Engineer: An arginine sits on a strand of our target, a thioesterase domain-containing protein from Rhodobacterales, facing a nanobody's CDR3.

The target sequence is: MIAIETAQDFLKDNFAQWILDMGIEVTDMSDDGATLEIPITPHIERVGGIVCGQALSSLADTAMVFACFSAMDGFKPVATTNLETRFLSGAKGERITCAARVIKQGRSLIFCEATLTAMPSARAVASASATFFVPN

The starting nanobody is: QVQLQESGGGLVQAGGSLRLSCAASGSDFDDNSMGWYRQAPGKEREFVAAITEFGELFYADSVKGRFTISRDNAKNTVYLQMNSLKPEDTAVYYCAVNVDDDDDERYWGQGTQVTVSS

Computed backbone of the complex, before any changes:
Amino acid sequence: MIAIETAQDFLKDNFAQWILDMGIEVTDMSDDGATLEIPITPHIERVGGIVCGQALSSLADTAMVFACFSAMDGFKPVATTNLETRFLSGAKGERITCAARVIKQGRSLIFCEATLTAMPSARAVASASATFFVPN
Amino acid sequence: QVQLQESGGGLVQAGGSLRLSCAASGSDFDDNSMGWYRQAPGKEREFVAAITEFGELFYADSVKGRFTISRDNAKNTVYLQMNSLKPEDTAVYYCAVNVDDDDDERYWGQGTQVTVSS
Repeated sequence: MIAIETAQDFLKDNFAQWILDMGIEVTDMSDDGATLEIPITPHIERVGGIVCGQALSSLADTAMVFACFSAMDGFKPVATTNLETRFLSGAKGERITCAARVIKQGRSLIFCEATLTAMPSARAVASASATFFVPN
Repeated sequence: QVQLQESGGGLVQAGGSLRLSCAASGSDFDDNSMGWYRQAPGKEREFVAAITEFGELFYADSVKGRFTISRDNAKNTVYLQMNSLKPEDTAVYYCAVNVDDDDDERYWGQGTQVTVSS
């Protein structure tokens, strides 16, 4: 099982600066899942004070990648083949928590889902799913 | 309208336990997230615990491992089991529900006092 601190270090060392600029943190790693979190700040809000969909989708994609790392028990590179995000409610509050998990781990494909929750209200603001290709 | 009624508060010695209940009426709450919040005198209301319509559980760091949120959809009731209570847990505890409607309304109960003596 990957330690949270190790996952956080990998995030800092290997992800694009604009992803890191969201203030993204790894808050949990499990056998087949990961939880990542971002603070809500003005640079990810659109007009009206709601977190933009691009930030939510990027958080979800990243969180599901870390769920893949958990399931593989290692930082083997994966490639996103599809990503779908459904926006359920306007995202307001102090932070967005994204809980991602592996639905199915095949030999070459890993299927994931994620739920995004605005805190502290605990309102579900988005759901996501994705498929990842595991290169040889 | 949604109405929320908290119960189960009281005075307890440090290290003790209490179970709070929040009964909801006027709406089906199993399609909504519900949570517990608390406010100590002179402080802002703070998050304690929540359960979402997807069944995800959230806890403030200060209560993890000591408090457990659960719900009984048949009774439209959410519970907060509070174990290993500390004087710092003394507050008025409020139940809240996020209603998924056009206004994204949030409804609050009247609150129940929890007092933890040392």

How do they meet?

Analyst: Every structure and binding effect here is a computed prediction, not a measurement. Numbering is sequential along each chain, without an antibody scheme. The target's Arg123 forms a salt bridge with binder Asp104, while the binder's CDR2 and framework aromatics rest against nearby strands and loops. Each trial mutates the baseline, our best binder so far.

Engineer: Would you expect Ser33→Glu/Asn98→Ile to loosen the binder's hold?

Analyst: Yes, the predicted hold is far looser. Ser33 in CDR1 and Asn98 in CDR3 originally hydrogen-bond to the target backbone at Ala122 and Ser121. The variant has no reliable pose. Glutamate may be too long and isoleucine cannot make that side-chain bond, but their effects are inseparable.

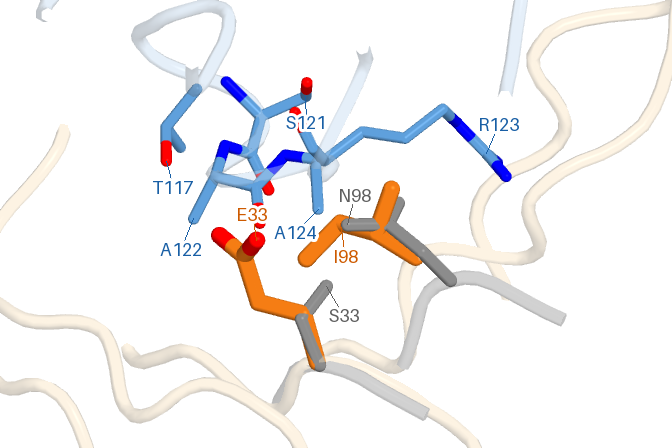
Ser33→Glu/Asn98→Ile is overlaid on the baseline pose near target Ser121, Ala122 and Arg123, with old side chains gray, new ones orange and target residues blue. Throughout, dashed lines are the polar contacts of just the one model drawn; only those that persist from model to model count as bonds in the text.

Engineer: True or false: Ala50→Ser/Thr52→Arg/Glu56→Asp/Asn98→Leu would cost some binding.

Analyst: True, much predicted binding is lost. In CDR2, Ala50 and Thr52 graze target Ala122, and Glu56 rests on target Thr115. The variant finds no convincing placement. Crowding by arginine or losing Asn98's hydrogen bond could be responsible.

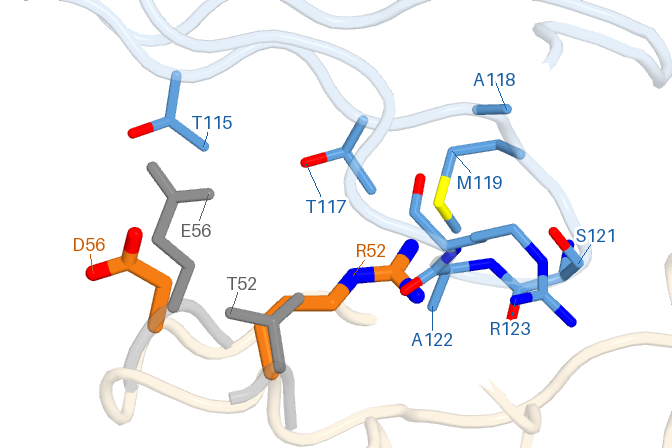
Glu56→Asp and Thr52→Arg are overlaid on the baseline pose near target Thr115, Thr117 and Ala122.

Engineer: Does Ala50→Leu improve binding, or is it a liability?

Analyst: It's a large predicted liability. Alanine only brushes target Ala122, yet leucine leaves no dependable pose, suggesting little spare room.

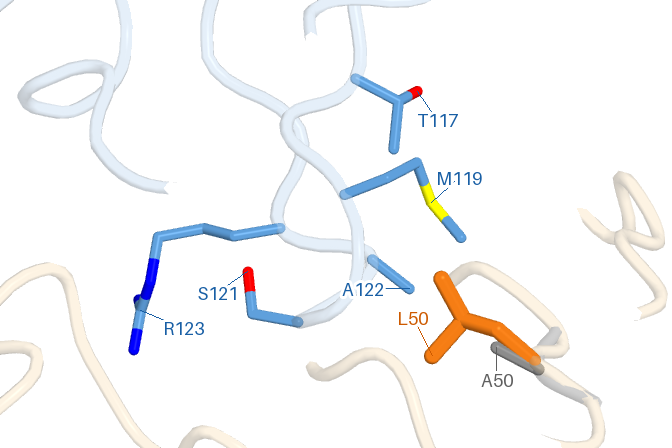
Ala50→Leu is overlaid on the baseline pose near target Met119 and Ala122.

Engineer: Would you expect Arg106→Gly to weaken the grip?

Analyst: Yes, sharply in the model. This CDR3 arginine leans on target Ser121, and with glycine the pose becomes uncertain. Glycine may make the loop too flexible.

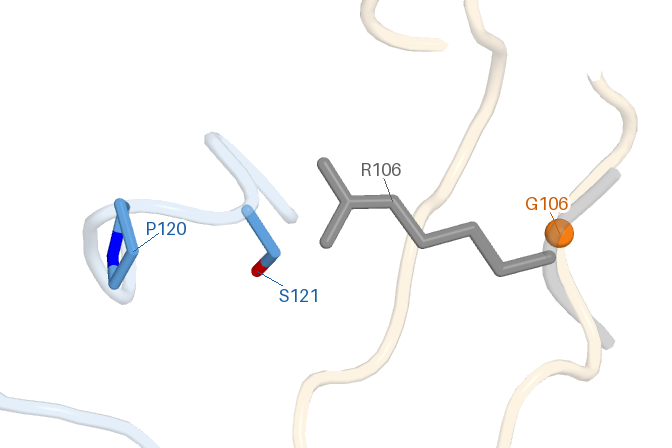
Arg106→Gly is shown near target Pro120 and Ser121.

Engineer: True or false: Phe54→Tyr/Phe58→His would cost binding.

Analyst: True, predicted binding falls. In CDR2, Tyr54 retains phenylalanine's contacts with target Leu88, Thr115 and Ala124. His58 keeps target Thr117 but loses Thr97 and Met119, perhaps because it is smaller and more polar. Binder Asp104 also loses its backbone bond and packing with Arg123. Neither mutation is isolated.

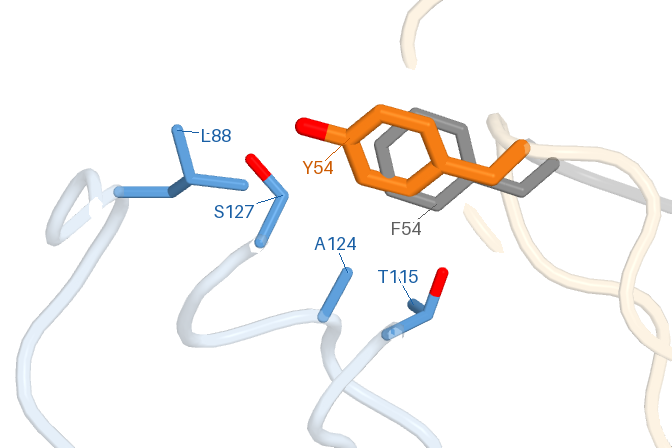
Phe54→Tyr is shown near target Leu88, Thr115 and Ala124.

Engineer: Is Phe58→Tyr/Asp104→Ile an improvement or a liability?

Analyst: A predicted liability. Tyr58 preserves the ring's packing and adds a hydrogen bond to target Thr117. Ile104, however, makes no lasting contact, giving up aspartate's salt bridge, packing and backbone bond with Arg123. That seems the likelier cause.

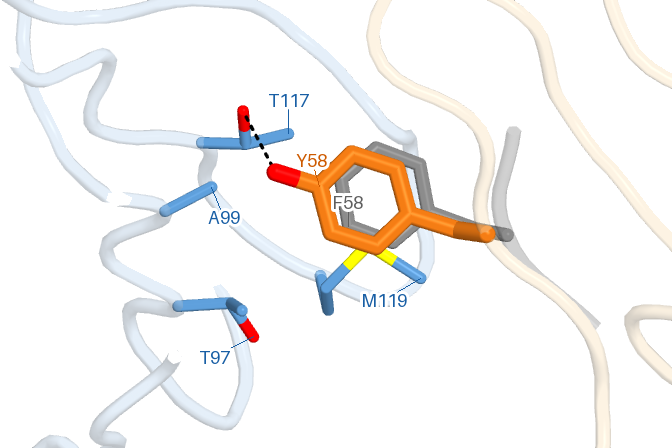
Phe58→Tyr is shown near target Thr97, Thr117 and Met119.

Engineer: Would you expect Phe54→Val/Asp104→Asn to loosen the hold?

Analyst: Yes, the computed hold is far looser, with no trustworthy pose. Valine may not reach target Leu88 and Ala124 as the ring does, and asparagine removes the charge facing Arg123. Either could matter.

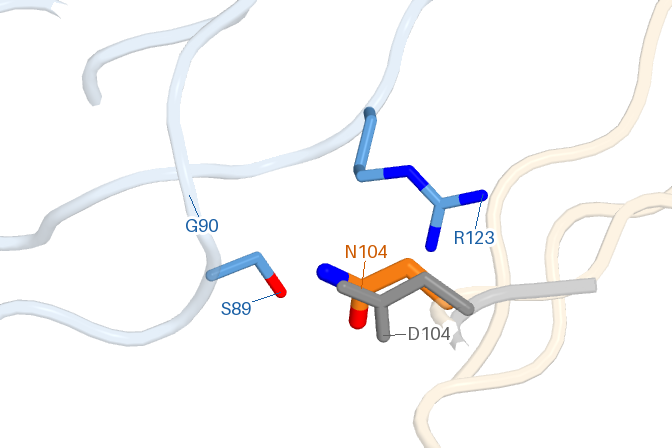
Asp104→Asn is shown near target Ser89, Gly90 and Arg123.

Engineer: True or false: Glu56→Asp alone would cost binding.

Analyst: False; predicted binding improves, and this becomes the baseline. Glutamate merely rests against target Thr115, whereas aspartate hydrogen-bonds to it. The shorter side chain probably positions its carboxylate better.

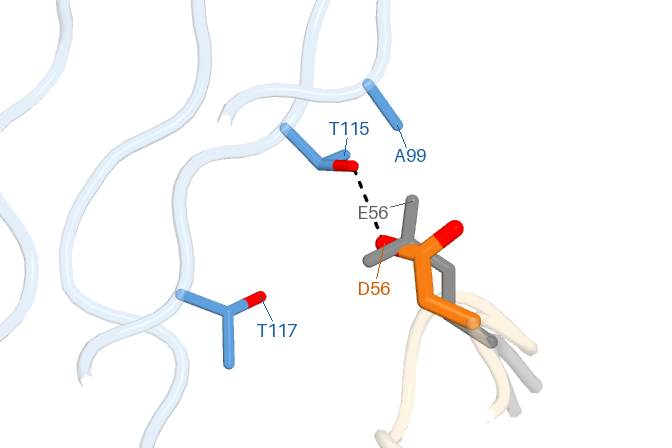
Glu56→Asp is shown near target Thr115 and Thr117.

Engineer: Does Asp102→Trp help or hurt?

Analyst: Neither; it's about neutral in the prediction, so the baseline stays. This CDR3 aspartate has no consistent contact. Tryptophan covers target Phe87, Leu88, Ser89 and Gly90 and hydrogen-bonds to Leu88's backbone. But binder Asp104 loses its backbone bond to Arg123, possibly offsetting the gain.

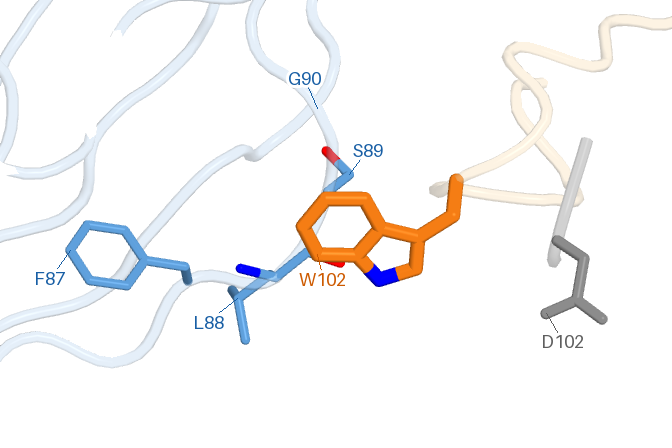
Asp102→Trp is shown near target Phe87 through Gly90, with the old binder overlaid on the new pose.

Engineer: Would you expect Asn98→His/Asp102→Trp to weaken the grip?

Analyst: Yes, greatly in the model. His98 keeps the bond to target Ser121, and Trp102 covers the same patch plus target Ile50. However, binder Val99, Asp104 and Glu105 lose backbone bonds to Arg123, while binder Asp101 gains one. Since tryptophan alone is neutral, histidine seems to unsettle this version of CDR3.

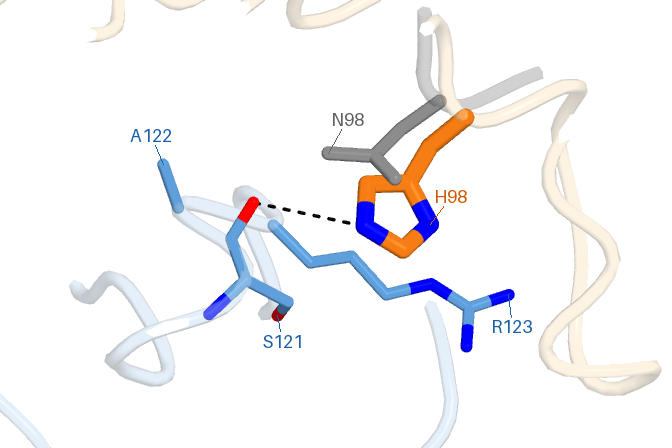
Asn98→His is shown near target Ser121, Ala122 and Arg123.

Engineer: True or false: Asp56→Leu/Asn98→Tyr/Val99→Gly/Asp104→Glu would cost binding.

Analyst: True, the predicted loss is large, and no clear pose emerges. Leucine cannot keep the hydrogen bond to target Thr115, and the other mutations alter residues touching Arg123. Bulk, flexibility or altered reach could all contribute.

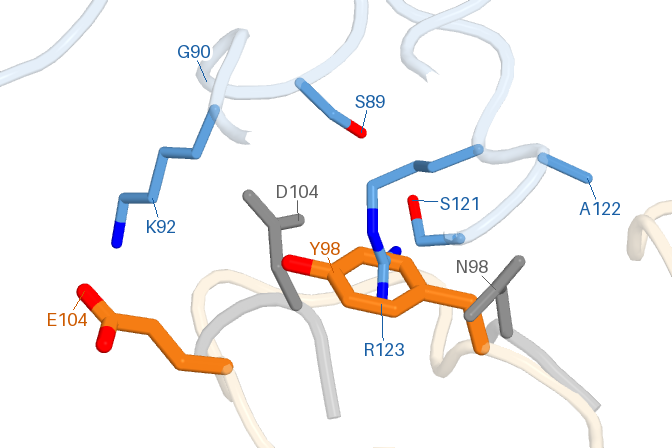
Asp104→Glu and Asn98→Tyr are overlaid on the baseline pose near target Gly90, Ser121 and Arg123.

Engineer: Does Asp102→Trp/Asp104→Leu improve binding, or is it a liability?

Analyst: It improves predicted binding and becomes the baseline. Trp102 again covers target Phe87 through Gly90. Leu104 gives up the salt bridge and a hydrogen bond to target Gly90, but keeps the backbone bond to Arg123 and nestles against Gly90, Lys92 and Arg123. Binder Asp101 gains backbone bonds to target Ser89 and Gly90. Leucine makes the difference relative to tryptophan alone, plausibly because it suits the hydrocarbon stems of lysine and arginine.

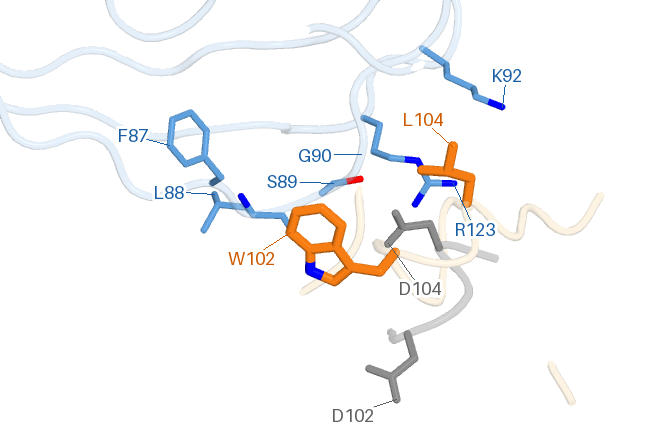
Asp102→Trp/Asp104→Leu is shown near target Phe87 through Gly90, Lys92 and Arg123.

Engineer: Would you expect Asn98→His/Val99→Leu/Asp100→Ser/Arg106→Glu to loosen the hold?

Analyst: No, the predicted hold tightens, giving a new baseline. His98 loses asparagine's hydrogen bond to Arg123 but keeps the one to target Ser121 and packs against both. Leu99 preserves its backbone bond to Arg123, while Ser100 and Glu106 only skim the target. Binder Ser33 and Thr52 now press on target Ala122, and Ser33 gains a bond to Ser121 as binder Tyr37 loses one. Binder Asp101 loses a salt bridge to Arg123. No single mutation earns the credit, but histidine's effect appears to depend on its neighbors.

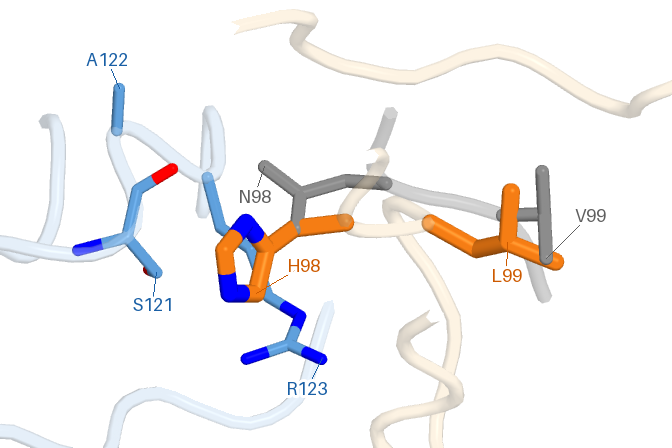
Asn98→His and Val99→Leu are shown near target Ser121, Ala122 and Arg123.

Engineer: True or false: Phe54→Leu/Ser100→Thr/Leu104→Phe/Glu106→Tyr would cost binding.

Analyst: True, predicted binding drops steeply, without a credible pose. The binder loses the ring against target Leu88 and Ala124, and Phe104 may fit poorly between target Lys92 and Arg123. The contacts cannot single out a cause.

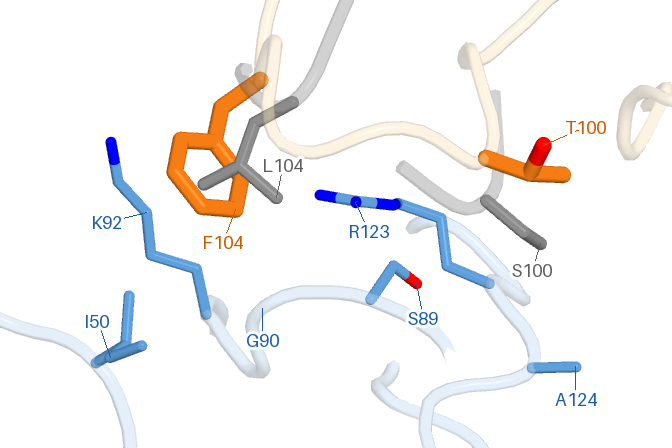
Leu104→Phe and Ser100→Thr are shown near target Ser89, Gly90, Lys92 and Arg123.

Engineer: Is Phe58→Ser an improvement or a liability?

Analyst: A major predicted liability, leaving no settled pose. Phenylalanine spans target Thr97, Thr117 and Met119, a surface serine is probably too small to cover.

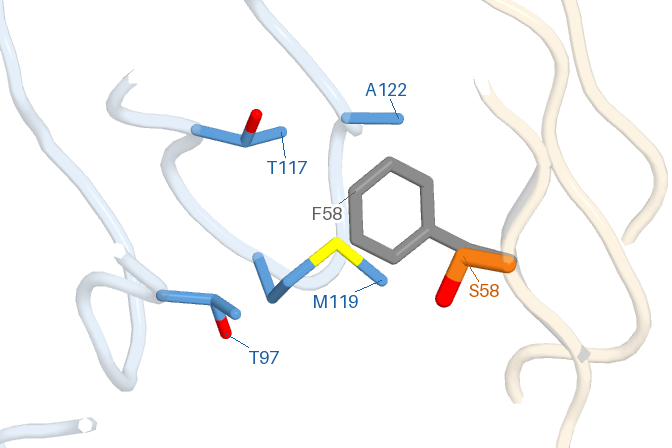
Phe58→Ser is overlaid on the baseline pose near target Thr97, Thr117 and Met119.

Engineer: Which design comes out best?

Analyst: The one carrying Glu56→Asp/Asn98→His/Val99→Leu/Asp100→Ser/Asp102→Trp/Asp104→Leu/Arg106→Glu. It is predicted to bind far better than the start, with a confidently modeled interface.

Its sequence is: QVQLQESGGGLVQAGGSLRLSCAASGSDFDDNSMGWYRQAPGKEREFVAAITEFGDLFYADSVKGRFTISRDNAKNTVYLQMNSLKPEDTAVYYCAVHLSDWDLEEYWGQGTQVTVSS

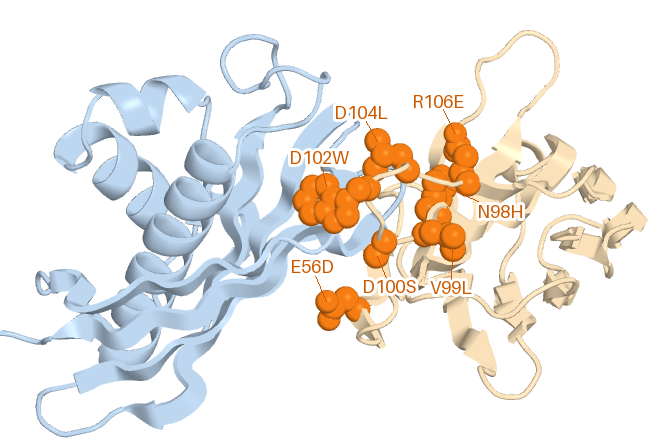
The whole final complex shows the target in pale blue, the binder in pale orange and side chains that differ from the start as orange spheres.

Engineer: What does this target want from a binder?

Analyst: The predictions favor a CDR3 whose backbone hydrogen-bonds to target Arg123 through binder positions 99, 104 and 105. They prefer tryptophan at 102, over target Ile50 and Phe87 through Gly90, paired with leucine at 104; the original salt bridge is dispensable. Binder Ser33, Tyr37 and His98 supply hydrogen bonds to the target backbone from Pro120 to Ala122, though histidine is favored only in the remodeled loop.

Binder Phe58 and Phe47 cover target Met119, and Phe54 covers Leu88 and Ala124. Aspartate is favored over glutamate at binder position 56, although its hydrogen bond is not evident in the final model. The predictions argue against leucine at 50, serine at 58 and glycine at 106 and, less certainly, against removing the ring at 54 or the hydrogen-bond donor at 98.